Researcher: What surface of the target does this nanobody cover?

Modeller: A patch of loops and helices on arsenate reductase from Alteromonadaceae, where hydrophobic side chains lie among charged and polar ones. Every structure and binding effect here is inferred by computation, not observed.

Researcher: The target sequence is: MANYVYYHNPRCTKSRQGLAFLTENNIQVDIKEYLRVPFETNEISNLLQALGFQSAINMVRIKESEFTESGLTKTSSNSDIINAITLFPKLLERPILTNGEHAAIGRPLENIQKLVGL

The starting nanobody is: EVQLVESGGGLVKPGGSLRLSCAASGRTDTIYILAWFRQAPGKEREFVSAIDRKDNTIYADSVKGRFTISRDNAKNSLYLQMNSLRAEDTAVYYCAAQALDEDDPDNELHAYWGQGTLVTVSS

In silico complex, binder last:
């Protein structure tokens, strides 16, 4: 049995849809409401690795005001992006499901379905 | 609910040192992460260093080995010791905090910023 963590924003429709899918299919997850609970050291770096993105920009909500406020641009380094998400969690694209080794952004939801083998 | 005030900026020659301070006030018990950012003229703001409640520290590659972040919980203060300063370190330095906003009905983490202190490194 894999240990799943689900990065959840209750105010986000896609995030609620993903959680409903997981619940309906009896997939146990540790829910992290990441806008209310600070990220641990290296958590975002590990998440980037599990997502398999070459550029951390692909895990960022570019339209969020914190993107400009933190000085990020589309050419920012992965290190700068990781640090910015850690300080400004609204920057994190959501939802995300991870088993620690692999992760998926639930946009579309099918990405999460594939991760859990459904 | 958190106020941040930086001090300690000034003019220094290359190779010199400065120590920046940031005084936090208000609901400082809600702060989880304290950080330094900087913005050079005509450039985007950039991350410098951060420290959490467990004293775990992170540094931008450009300052590793030259800058040291620290905090004093009794004084609600954040510090940045800057050694071996270079011309490219010239910037306005900002203190930042990640803290809970208890007045937010969603009880979410928010960013707070100071007004900045100018550091000029020039021959």

Numbering is sequential along each chain, with no antibody scheme, and substitutions are always in the binder. Estimate whether I to F at position 58 improves, impairs or maintains binding.

Modeller: It is predicted to impair it. In CDR2, I58 only grazes target N83. The phenylalanine rests against target T41, while binder E44 loses contact with target G71. The ring may be too bulky here.

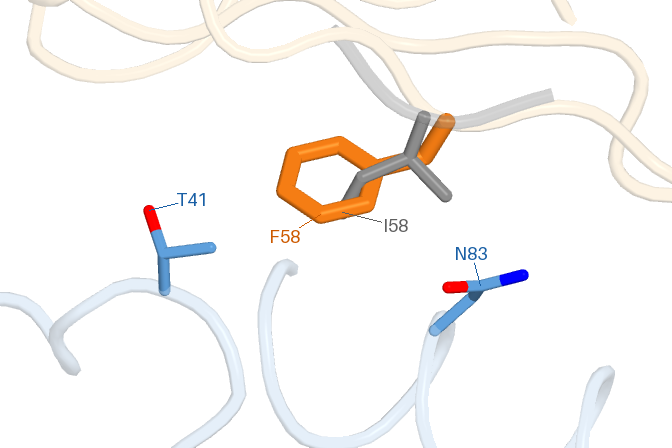
I to F at position 58, with the old side chain gray, the new one orange, and target T41 and N83 blue. Throughout, dashed lines are the polar contacts of just the one model drawn; a bond that most other predictions lack is treated as absent in the text.

Researcher: Does I to L at position 58 hurt or help?

Modeller: Neither, by prediction. Leucine also reaches target T41, so that contact alone seems to buy little. The start remains the running best.

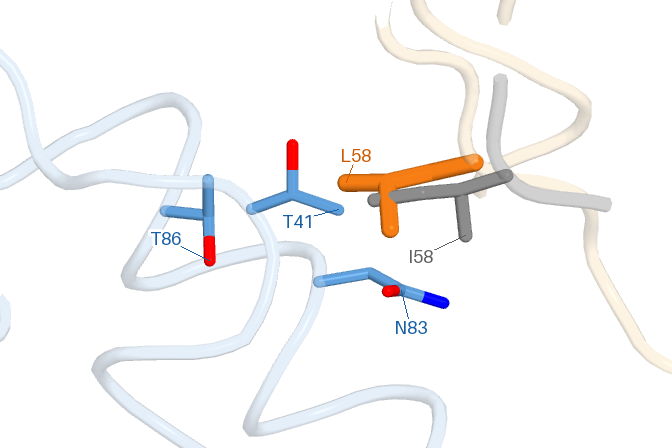
I to L at position 58, with target T41, N83 and T86.

Researcher: How would binding shift with E to D at position 108?

Modeller: It is expected to weaken. Both side chains at this CDR3 position lie against target L35, and aspartate adds a salt bridge to target R11, so the contacts don't explain the loss.

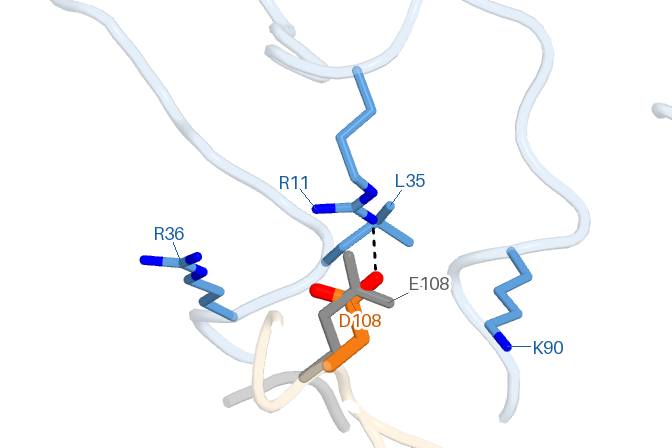
E to D at position 108, with target R11 and L35.

Researcher: Would L to I at position 109 outcompete the running best?

Modeller: No, it is predicted to lose. In CDR3, L109 makes a backbone-to-backbone hydrogen bond with target L35 and nestles among target L35, R36, P38 and P89. Isoleucine keeps all but R36, and binder N56 loses its hydrogen bond to target T41. Branching nearer the backbone may fit less well in this design.

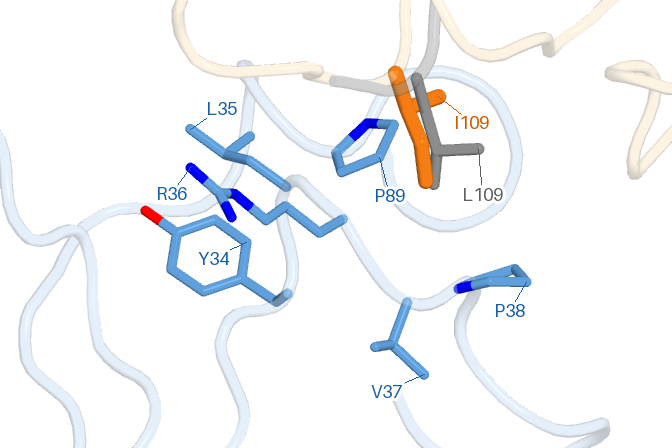
L to I at position 109, with target L35, R36, P38 and P89.

Researcher: Estimate the effect of Y to L at position 32 together with E to D at position 108.

Modeller: Predicted binding is greatly impaired. Y32, in CDR1, normally covers target P38, and E108 meets target L35. This variant cannot be placed reliably on the target, so there are no new contacts to interpret.

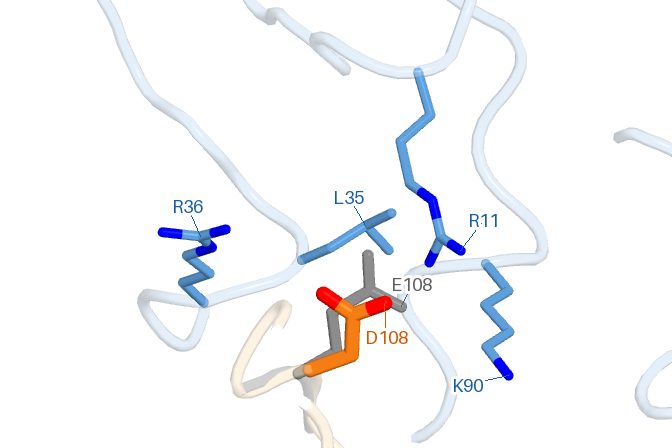
E to D at position 108, with target R11, L35 and R36.

Researcher: Say whether N to D at position 107 hurts or helps.

Modeller: It hurts, in the prediction. N107, in CDR3, brushes target R36, and aspartate brushes target L35 as well. Such faint contacts offer no clear reason.

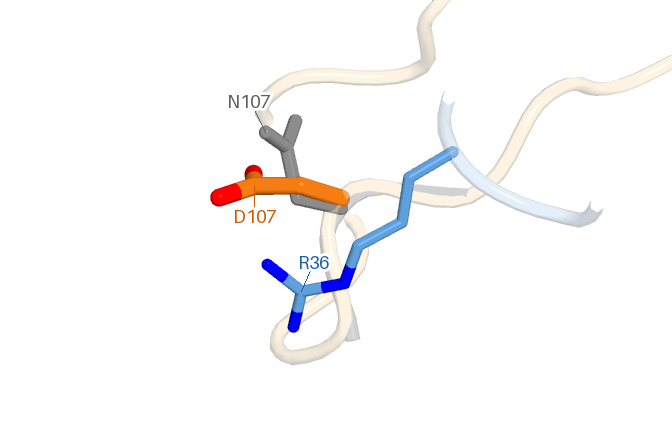
N to D at position 107, with target R36.

Researcher: How would binding shift with Y to P at position 32 plus E to L at position 108?

Modeller: No shift is expected. Proline still meets target P38 and leucine target L35, although binder K54 loses its salt bridge to target E40 and binder N56 its hydrogen bond to target T41. Nonpolar packing may offset those losses. The start is still the running best.

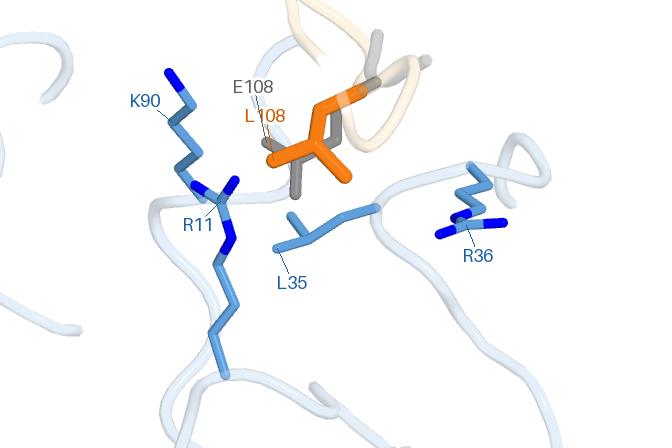
E to L at position 108, with target L35 and R36.

Researcher: Would D to S at position 104 outcompete it?

Modeller: Yes, it is predicted to, and S104 is carried forward. Neither side chain at this CDR3 position keeps steady contact with the target, so the interface doesn't explain the gain. Removing a charge from an acidic loop might favor its bound shape.

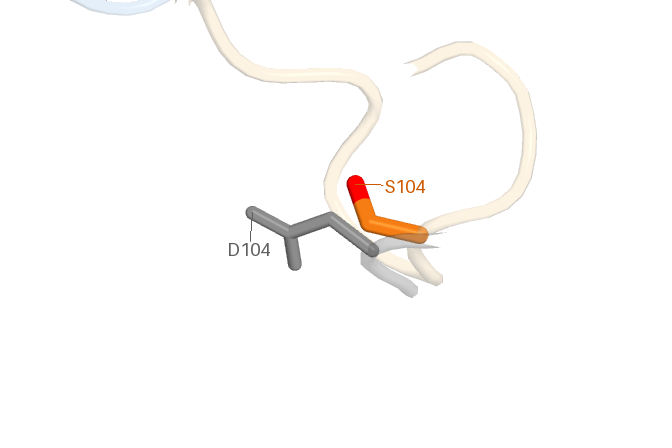
D to S at position 104, with no target residue near enough to draw.

Researcher: Estimate what Q to F at position 98 does.

Modeller: It severely impairs computed binding. Q98, in CDR3, hydrogen-bonds to the backbone of target T86 and L87. With phenylalanine, no dependable bound arrangement emerges. Its ring cannot make those bonds, which plausibly removes an anchor.

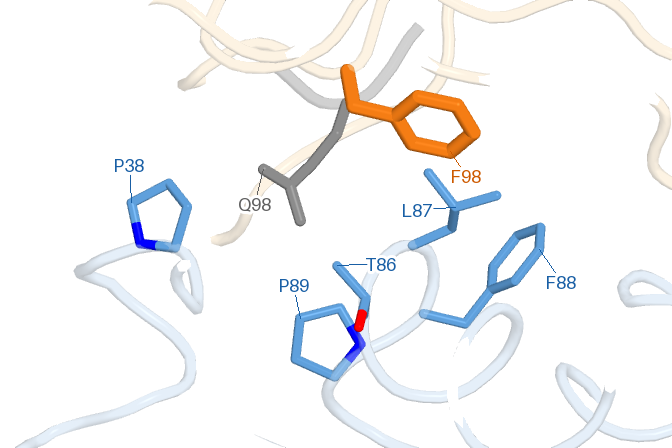
Q to F at position 98, with target T86, L87 and F88.

Researcher: Does A to L at position 35 hurt or help?

Modeller: It hurts predicted binding. This CDR1 position touches target L87 either way, but binder I33 loses L87, and binder F37 loses target S70 and F88. New contacts from binder I58, A111 and W113 don't compensate. The larger side chain probably crowds its neighbors.

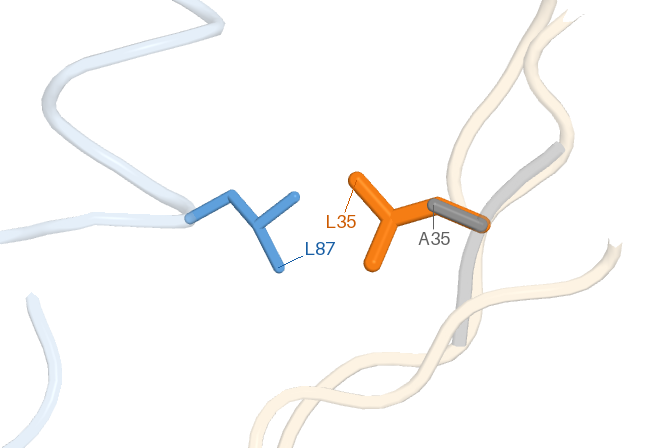
A to L at position 35, with target L87.

Researcher: How would binding shift with I to T at position 58 and D to Y at position 106?

Modeller: It is expected to strengthen, and both join the running best. T58 skims target N83, as isoleucine does. In CDR3, position 106 trades a backbone hydrogen bond with target R36 for tyrosine packing against target R11. Aromatic rings suit arginine's flat charged group, but this round cannot credit either substitution alone.

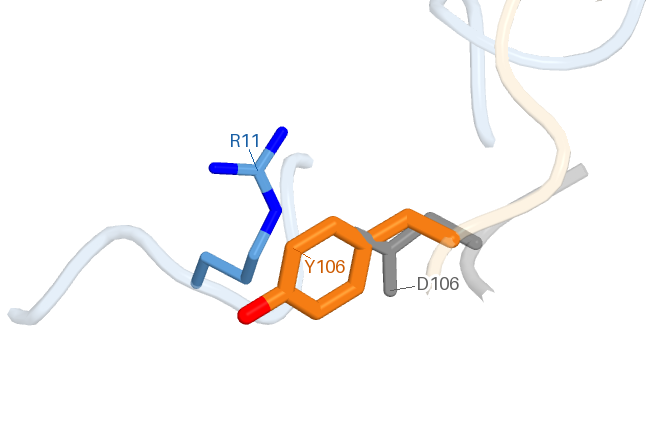
D to Y at position 106, with target R11.

Researcher: Would Y to D at position 32 with A to G at position 35 outcompete that design?

Modeller: No, it is predicted to lose badly. Aspartate still meets target P38, but sets a charge against a nonpolar ring, and glycine gives up alanine's contact with target L87. Either could be costly, despite binder I33 reaching target T86 and binder D52 hydrogen-bonding to target T41.

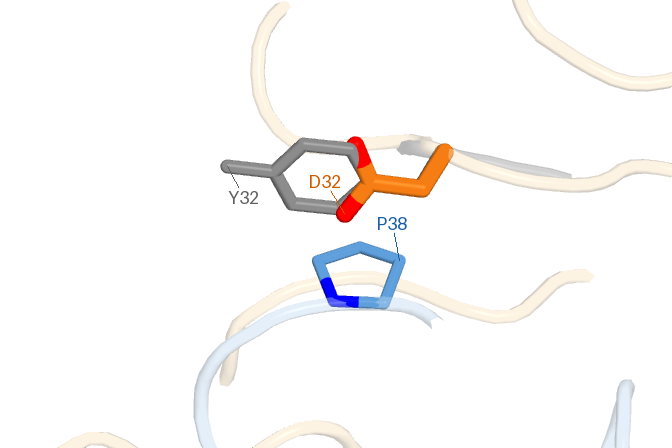
Y to D at position 32, with target P38.

Researcher: Estimate whether A to V at position 111 improves, impairs or maintains binding.

Modeller: It improves modelled binding and is carried forward. In CDR3, alanine touches target F88, while valine spans L87 and F88, probably filling that hydrophobic patch better. Binder D52 and N56 gain contacts with target T41, and binder W113 hydrogen-bonds to target E69. Meanwhile, binder A35 leaves target L87, and binder F37 leaves target S70 and F88.

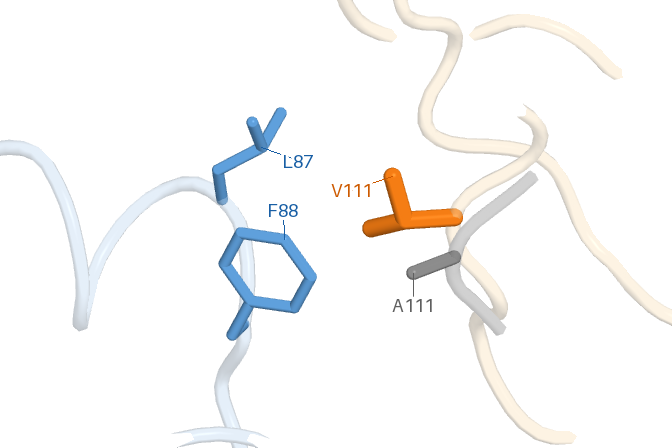
A to V at position 111, with target L87 and F88.

Researcher: On this running best, does L to I at position 109 hurt or help?

Modeller: Neither, as computed, so leucine stays. Isoleucine now keeps the backbone bond and all of leucine's packing, including target R36, and adds target V37. Retaining R36 may be why it is tolerated this time.

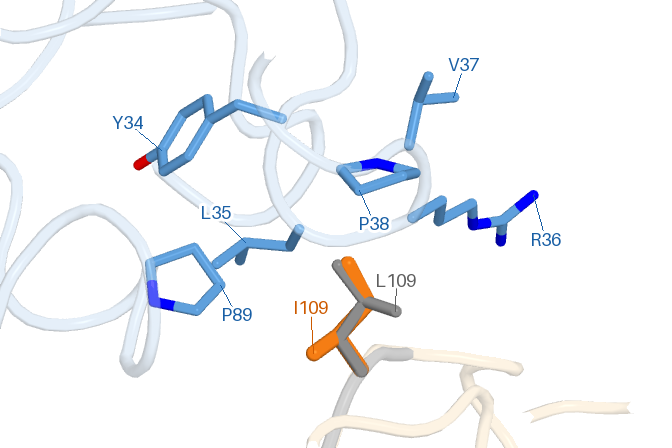
L to I at position 109, with target L35, R36, V37 and P38.

Researcher: How would binding shift with E to Y at position 108?

Modeller: It is predicted to hold level, so E108 stays. Glutamate here salt-bridges target R11 and lies against target L35. Tyrosine keeps L35 and exchanges the bridge for contact with target R36, to which binder Y106 gains a backbone hydrogen bond. The trade appears even.

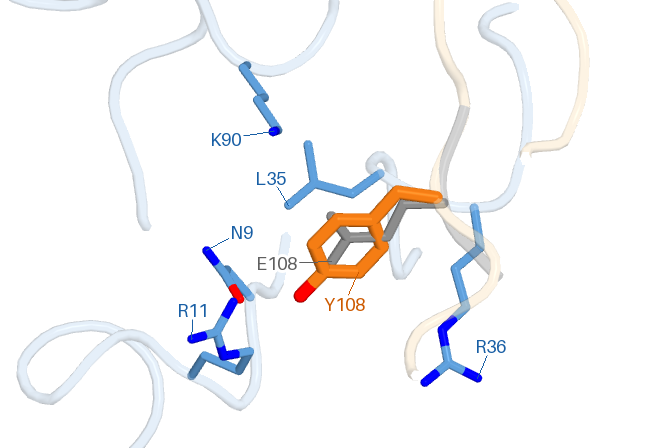
E to Y at position 108, with target R11, L35 and R36.

Researcher: Would I to L at position 33 outcompete the running best?

Modeller: Plausibly not; they are evenly matched in the prediction, and I33 stays. Both isomers reach target L87 from CDR1, and leucine's extra contact with target T86 brings no evident benefit.

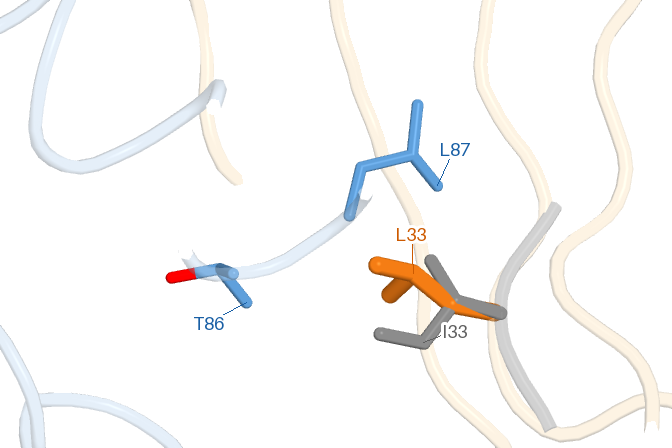
I to L at position 33, with target T86 and L87.

Researcher: Estimate the effect of N to G at position 107.

Modeller: Predicted binding is maintained, and N107 stays. Both residues only graze target R36, suggesting that the amide contributes little.

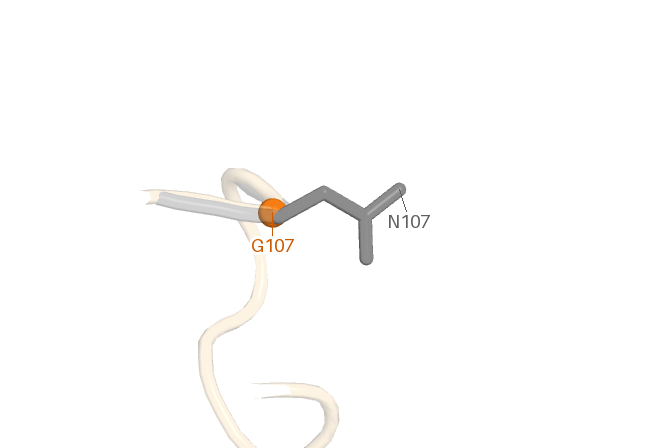
N to G at position 107, with no target residue near enough to draw.

Researcher: Say whether Y to F at position 106 hurts or helps.

Modeller: Neither is expected, so Y106 stays. Both rings lie against target R11, so the hydroxyl seems dispensable.

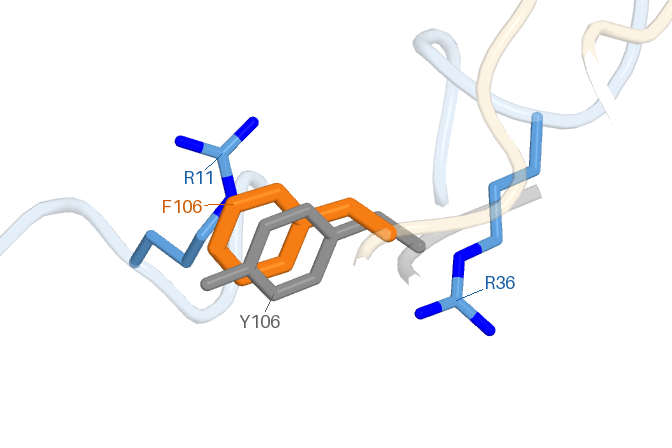
Y to F at position 106, with target R11 and R36.

Researcher: Which design is best overall?

Modeller: The one with I to T at position 58, D to S at position 104, D to Y at position 106 and A to V at position 111. Its predicted binding is far better than the start's, and its interface is modelled with confidence.

Its sequence is: EVQLVESGGGLVKPGGSLRLSCAASGRTDTIYILAWFRQAPGKEREFVSAIDRKDNTTYADSVKGRFTISRDNAKNSLYLQMNSLRAEDTAVYYCAAQALDEDSPYNELHVYWGQGTLVTVSS

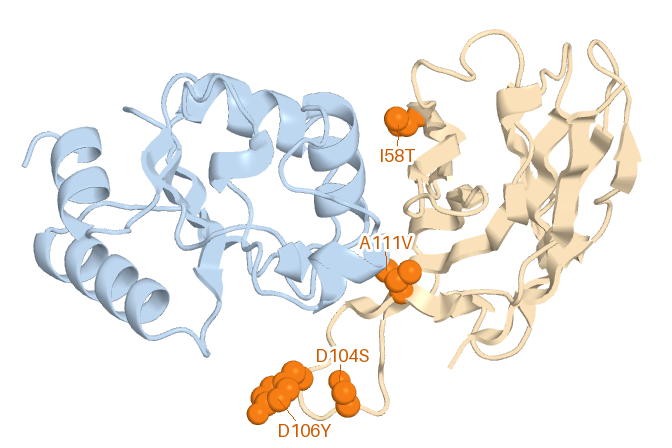
The whole complex, with the target pale blue, the binder pale orange and side chains that differ from the start as orange spheres.

Researcher: What does this target want from a binder?

Modeller: The predictions favor well-fitted hydrophobic cover for target L87 and F88, supplied by binder I33, F37, V111 and W113, with valine preferred to alanine at 111. Alongside, they favor glutamine at 98 to hydrogen-bond the target backbone. Binder L109 holds the loop around target L35, where isoleucine is a less dependable choice, and binder Y32 covers target P38.

Among the polar contacts, binder D52 and N56 bond to target T41, and binder K54 and E108 pair with target E40 and R11, although tyrosine serves equally at 108. Serine is favored over aspartate at 104, and an aromatic ring at 106 is favored in combination with threonine at 58.

The predictions disfavor phenylalanine at binder position 58 or 98, leucine at 35, and aspartate at 107 or 108. They strongly disfavor L32 paired with D108, and D32 paired with G35. An added contact alone is a poor guide, since several variants gain one and fare no better.